Scientist: How does a nanobody grip a loop-rich surface where acidic side chains sit right beside greasy ones? That is the problem posed by this site on PRTRC system protein C from Alteromonas.

The target sequence is: MKRVFNIGSVKNIADPAPQSPLKIAVEFLTASFPQLRHTRLYDSDGVLSDDGKVLIFDVPLPTAKVNG

The starting nanobody is: QVQLQESGGGLVQAGGSLRLSCAASGSVVSVLPMGWYRQAPGKEREFVAGINRDGNTDYADSVKGRFTISRDNAKNTVYLQMNSLKPEDTAVYYCAVYRRVGALFSSRSIADVAYWGQGTQVTVSS

Folding the sequences together gives this model.
């Protein structure tokens, strides 16, 4: 099963661990996206791409902007 | 690209039975919920039955107890066993694959469907 990640505004991120459970792939992505530490992502969150070839995991990142 | 091919439709007398099959292409489909919808002339397409990857099923009230949905994940095929057929069951039956792995059938919405089959006609004569 092929996975692709959309994290915040960054789209189509390749699966860093395609032979591992989703949790492991997310751990690798957390190195580049530390905010993922506070997000739970489940296999049931996968959405079929329009061409039917991959599951897309769309992870919204919280936006915390403090004007000061 | 996902393709869905229905088979098993036809003409049957009231009280009879038919078994519909829907073969899906693509390995990703095996993790997605699948279902059956139907559309009679002049009516909107309506939910009939759905089954997820774990085997959990749901049915429209009008078919509950008469229709049984099942799935063979090795063959990537979903089935609809239709018993005690009524003239009101006359419709084109469409196989559907849902877009999200965790889709819930409670919405019944066609917007959750990613791919449709071409449909197979079921005609139940009185």

Colleague: All structures and binding changes here are computed, with no measurement to confirm them. Numbering runs sequentially along each chain, without an antibody scheme. The nanobody's CDR3 loop lies along target residues S44 to G52, while CDR1 meets the target's M1, L48 and L55. Each candidate is compared with the parent, the best design so far.

Scientist: Take the CDR3 substitutions R100→L, L104→I and Y115→F. R100 rests on target V47, and L104 has no lasting contact. Y115 sits against target L48 and G52 and hydrogen-bonds to the backbone of D50 and G52. True or false: these would boost predicted affinity.

Colleague: False; predicted affinity stays about level, so the parent stands. L100 lies against target D45, and I104 makes no stable contact. F115 keeps the packing but, lacking a hydroxyl, loses the hydrogen bonds. Those bonds may be dispensable, or another substitution may compensate.

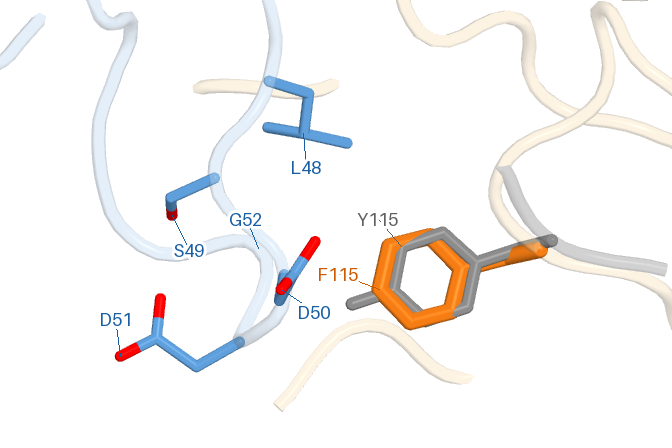
Y115→F near target L48, D50 and G52, with the old side chain gray, the new one orange and target residues blue. Only one of the repeated predictions is pictured each time, with dashes for its possible hydrogen bonds; the text counts only contacts that most of the models share.

Scientist: Tell me plainly whether L32→V, R99→W and R100→M help or harm modelled binding. L32, in CDR1, touches target L48. R99 and R100 both rest on target V47, and R99 adds a salt bridge to D50 and a backbone hydrogen bond to L48.

Colleague: They harm modelled binding badly, leaving no reliable placement from which to read contacts. Losing the positive charge beside target D50 could matter, but the substitutions can't be separated.

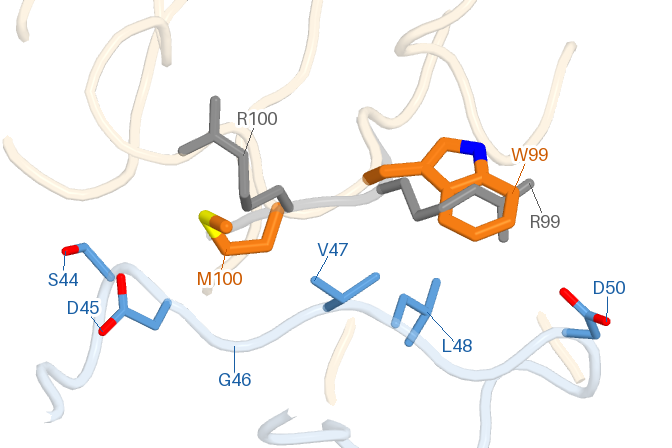
R99→W and R100→M, overlaid on the parent's pose, near target V47, L48 and D50.

Scientist: Gain, loss or no change from V101→P with Y115→F? In CDR3, V101 nestles against target S44, G46 and L55, bonding backbone to backbone with G46. Y115 meets target L48, D50 and G52.

Colleague: A large predicted loss, with the binding position uncertain. F115 was tolerated earlier, so suspicion falls on proline, which restricts the backbone and has no amide hydrogen to donate.

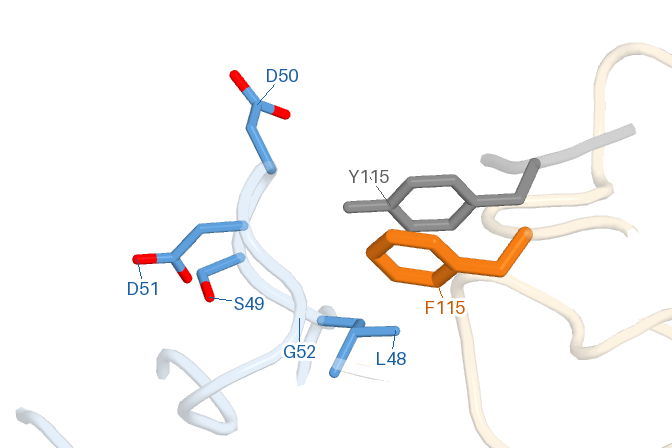
Y115→F beside target L48, D50 and G52.

Scientist: Does the L32→Y, G102→L candidate enhance predicted binding? L32 leans on target L48, and G102, in CDR3, forms a backbone hydrogen bond with target S44.

Colleague: No, predicted binding falls sharply, and no trustworthy complex emerges. Glycine allows close approach and unusual backbone angles, so leucine may disturb that bond. The larger tyrosine could also crowd target L48.

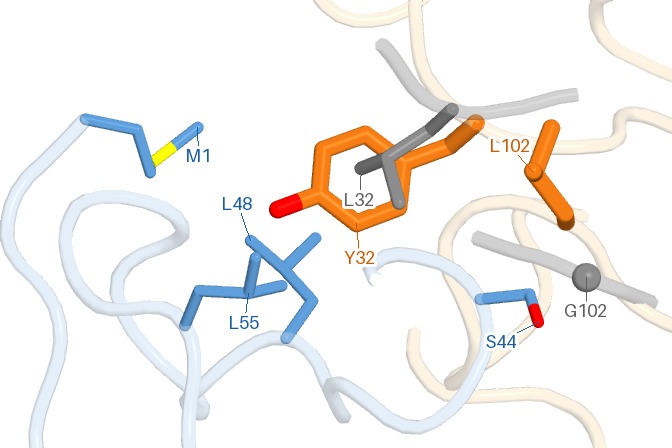
L32→Y and G102→L with target S44, L48 and L55.

Scientist: Rate V28→L with R99→M: helps, hurts, or neutral? V28, in CDR1, touches target L48 and L55, while R99 holds target V47, L48 and D50.

Colleague: It hurts greatly in the prediction, and the docking is unresolved. Methionine keeps much of arginine's length but cannot form a salt bridge. That may contribute, as may the extra bulk at position 28.

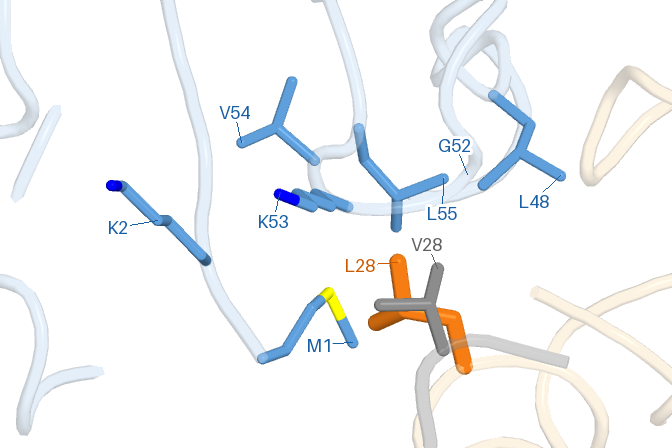
V28→L near target L48, V54 and L55.

Scientist: True or false: L32→F, G102→Q and A114→L would raise predicted affinity. L32 contacts target L48, G102 bonds to target S44, and A114, in CDR3, only grazes L48.

Colleague: False; predicted affinity drops steeply, with no dependable pose. Every substitution adds volume, so crowding is plausible. Polar glutamine offers no rescue at 102, though the other changes could mask its effect.

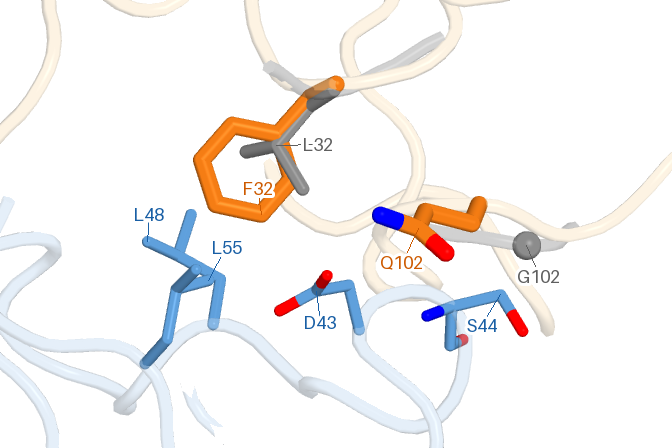
L32→F and G102→Q, superposed on the parent's pose, near target S44, L48 and L55.

Scientist: Do V28→A and L32→W help or harm modelled binding? Both original CDR1 residues touch target L48, and V28 also reaches L55.

Colleague: They do heavy harm to modelled binding, and the nanobody's placement becomes doubtful. Shrinking one side chain and enlarging another need not balance out. The target's leucines may need a particular shape as well as a greasy partner.

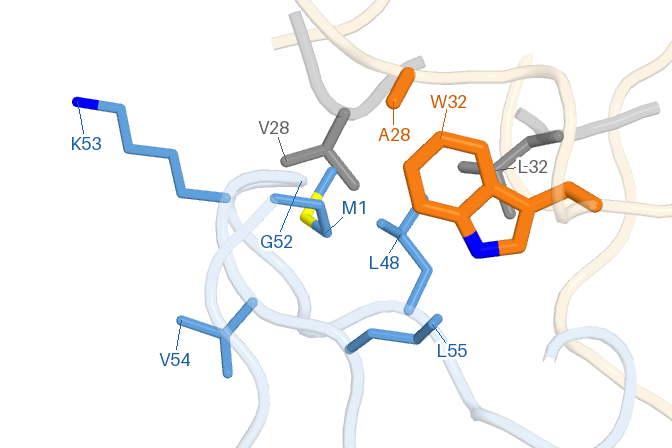
V28→A and L32→W around target L48 and L55.

Scientist: Gain, loss or no change from V28→D, V101→K and G102→Y? Both valines touch target L55, with V28 also on L48 and V101 on S44 and G46. G102 bonds to S44.

Colleague: A big predicted loss, without a credible arrangement. Lysine might seem suited to an acidic site, but charges at 28 and 101 could end up against target L55, where shedding water is costly. Tyrosine also removes glycine's flexibility.

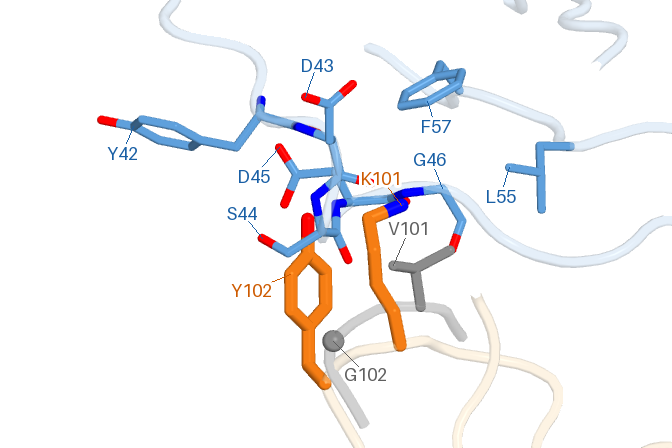
G102→Y and V101→K, placed on the parent's pose, near target D43, S44, G46 and L55.

Scientist: Do V28→H, V31→T and Y115→G enhance predicted binding? V28 covers target L48 and L55, its CDR1 neighbor V31 touches target M1 and L55, and Y115 spans target L48, D50 and G52.

Colleague: No, they greatly reduce predicted binding, and the geometry is unsettled. CDR1 becomes more polar while position 115 loses its ring, probably leaving the target's hydrophobic patch poorly covered.

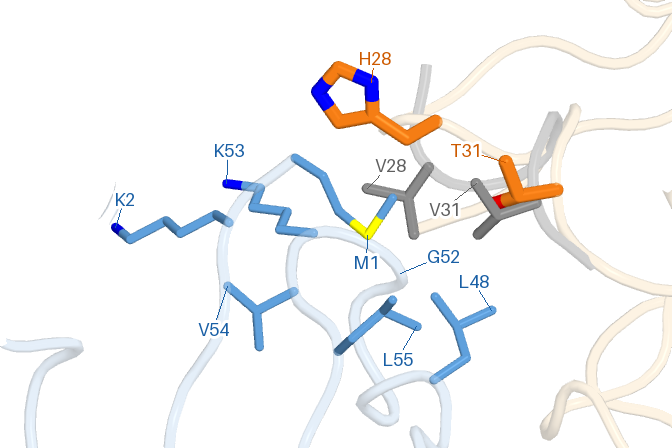
V28→H and V31→T, mapped onto the parent's pose, near target M1, L48 and L55.

Scientist: Rate L32→M, R99→G and R100→Y. L32 sits on target L48, both arginines on V47, and R99 also bonds to L48 and D50.

Colleague: They hurt predicted binding severely, and no clear binding mode remains. Glycine at 99 gives up packing and charge, and may loosen the backbone facing target L48. Every R99 replacement so far has fared poorly, though never alone.

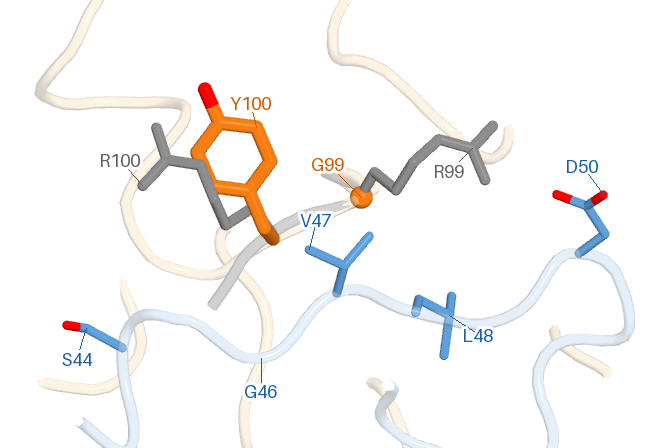
R100→Y and R99→G, overlaid on the parent's pose, beside target V47, L48 and D50.

Scientist: True or false: L32→W with V101→R would improve predicted affinity. L32 meets target L48, and V101 fits against target S44, G46 and L55.

Colleague: False; predicted affinity goes far down, and the pose can't be trusted. Both replacements are much larger, perhaps too large for CDR3 to stay against the target's backbone.

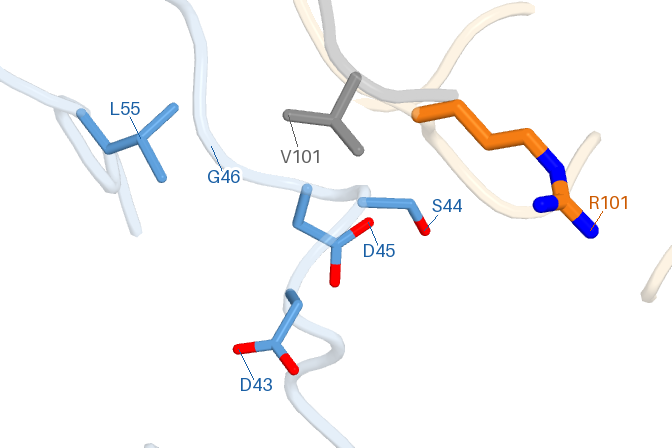
V101→R among target D43, S44, G46 and L55.

Scientist: Tell me whether V101→F, G102→Y and Y115→V help or harm modelled binding. V101 and G102 bond to the backbone of target G46 and S44, respectively, and Y115 lies on target L48 and G52.

Colleague: They harm modelled binding substantially, with no convincing fit. Phenylalanine keeps 101 nonpolar, but adjacent rings may obstruct the backbone pairing. Valine at 115 also offers less surface to target L48.

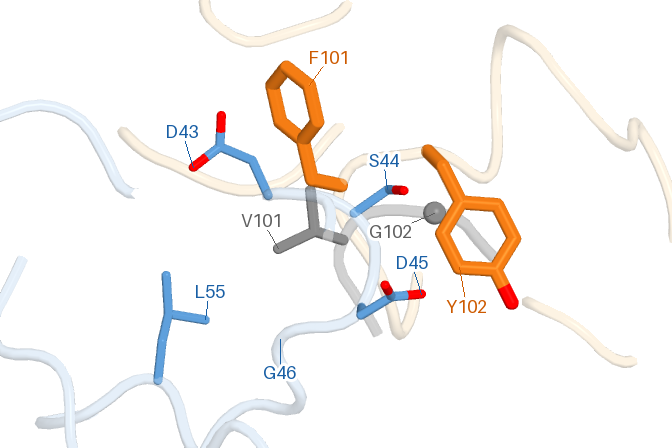
V101→F and G102→Y near target S44, G46 and L55.

Scientist: Gain, loss or no change from V113→I with Y115→F? V113, in CDR3, has no lasting target contact. Y115 rests on target L48 and G52 and hydrogen-bonds to D50 and G52.

Colleague: A predicted gain, and this candidate becomes the parent. F115 keeps the packing without the hydrogen bonds, I113 makes no stable contact, and the nanobody's framework residue V2 now touches target G52. The ring seems to matter more than the hydroxyl. Still, F115 also appeared in a level candidate, so it can't take sole credit; I113 might help shape the loop.

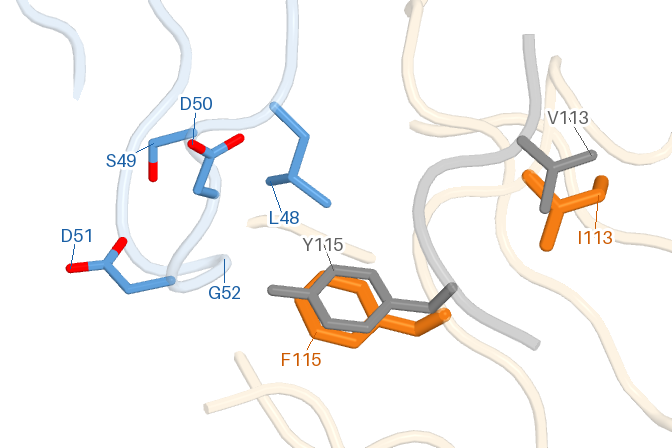
Y115→F and V113→I, with target L48, D50 and G52.

Scientist: Do L32→I, R53→W and V101→I enhance predicted binding over this parent? L32 touches target L48, R53 in CDR2 just brushes target D43, and V101 contacts target S44, G46 and L55.

Colleague: No, predicted binding is much weaker, and the placement is unreliable. The isoleucines are conservative, so the fit may be very shape-sensitive. Alternatively, the cost may lie in losing a positive charge near target D43.

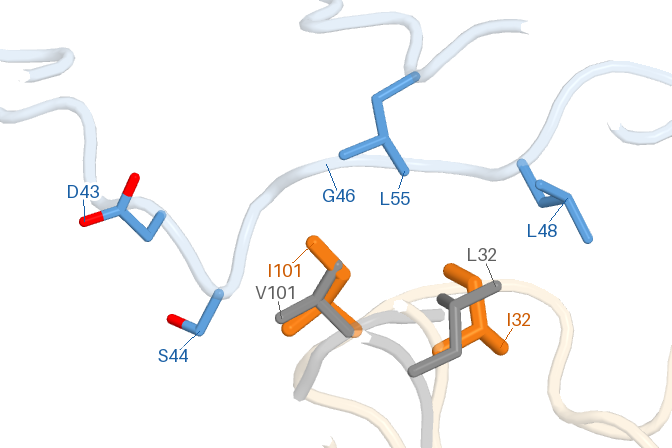
V101→I and L32→I near target S44, G46, L48 and L55.

Scientist: Rate R100→Q with G102→L. R100 leans on target V47, and G102 bonds to the backbone of target S44.

Colleague: They hurt predicted binding a great deal, with no secure pose. Position 100 has tolerated a change before, whereas every candidate replacing G102 has fallen sharply. That suggests the glycine matters, without clearing glutamine.

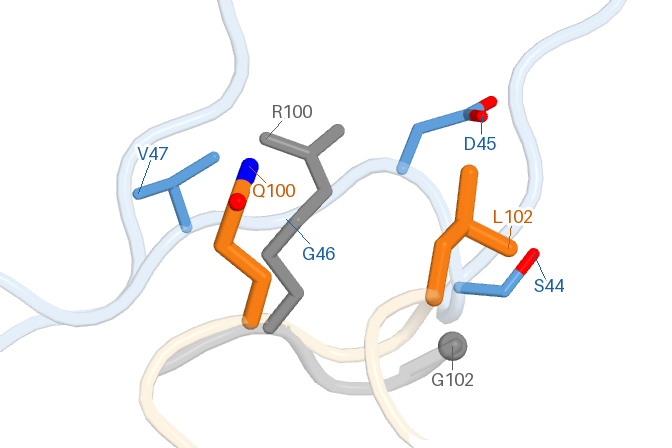
R100→Q and G102→L along target S44 to V47.

Scientist: True or false: G55→D, R100→L and A111→S would boost predicted affinity. The nanobody's G55, in CDR2, and A111, in CDR3, make no lasting contact, while R100 rests on target V47.

Colleague: True, predicted affinity rises greatly, and this is the new parent. L100 lies against target D45, the nanobody's D55 and S111 make no stable contact, and its V28 loses contact with target L48, V54 and L55. The contacts don't explain the gain. L100 made the same switch in a level candidate, so the other substitutions or the changed parent may contribute.

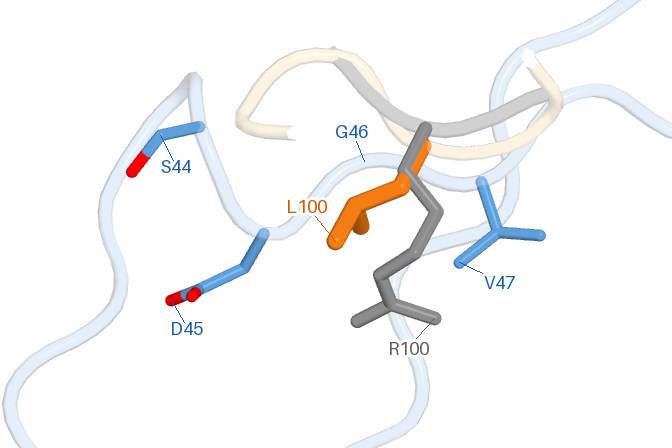
R100→L beside target D45 and V47.

Scientist: Do I110→A and D112→E help or harm modelled binding? Both positions are in CDR3, and neither touches the target consistently.

Colleague: Neither, really; modelled binding is about the same, and the parent stays. The new residues make no stable contact either, which probably explains the tolerance.

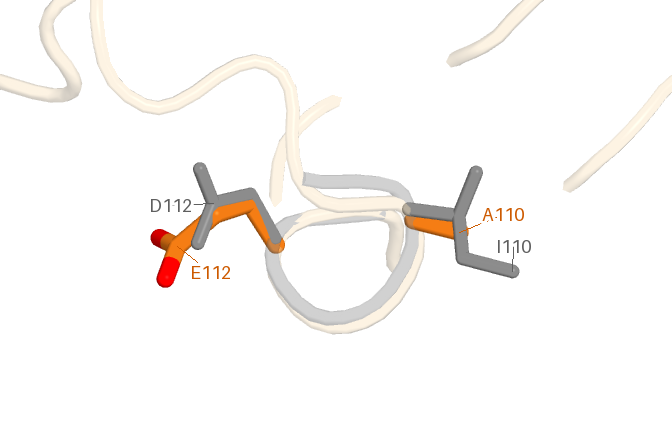
I110→A and D112→E, with no target residue close enough to be drawn.

Scientist: Which design is best overall?

Colleague: The one carrying G55→D, R100→L, A111→S, V113→I and Y115→F. Its predicted binding is far better than the start's, though confidence in its interface is only moderate.

Its sequence is: QVQLQESGGGLVQAGGSLRLSCAASGSVVSVLPMGWYRQAPGKEREFVAGINRDDNTDYADSVKGRFTISRDNAKNTVYLQMNSLKPEDTAVYYCAVYRLVGALFSSRSISDIAFWGQGTQVTVSS

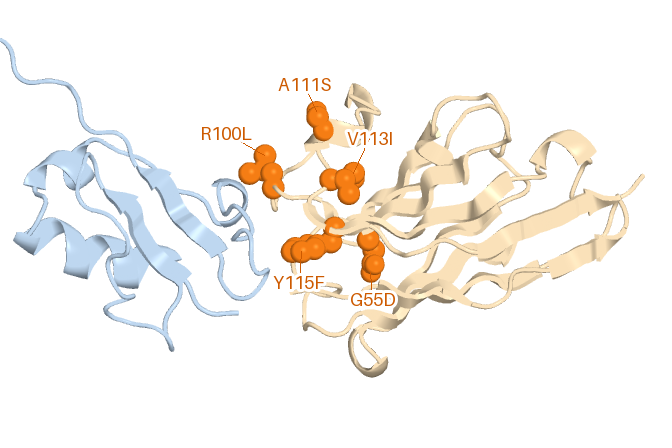
The final complex, with the target pale blue, the nanobody pale orange and side chains that differ from the start as orange spheres.

Scientist: So what does this target want from a binder?

Colleague: The predictions favor a CDR3 that pairs with the target's backbone: R99 with target L48, V101 with G46, and G102 with S44. Keep compact valine at 101, glycine at 102 and arginine at 99, although its salt bridge to target D50 is absent from the final model. Leucine suits position 100, against target D45.

They also favor nonpolar cover, with the nanobody's V31 on target L55, L32 on M1, L48 and L55, and an aromatic ring at 115 on L48 and G52, no hydroxyl required. In the framework, Q1 bonds to target D51's backbone and V2 touches G52.

Avoid proline, charge or added bulk at 101, side chains at 102, loss of the ring at 115, and reshaping L32 or V28, even though V28 ends up out of contact. These substitutions all came in combinations, so each warning is an inference.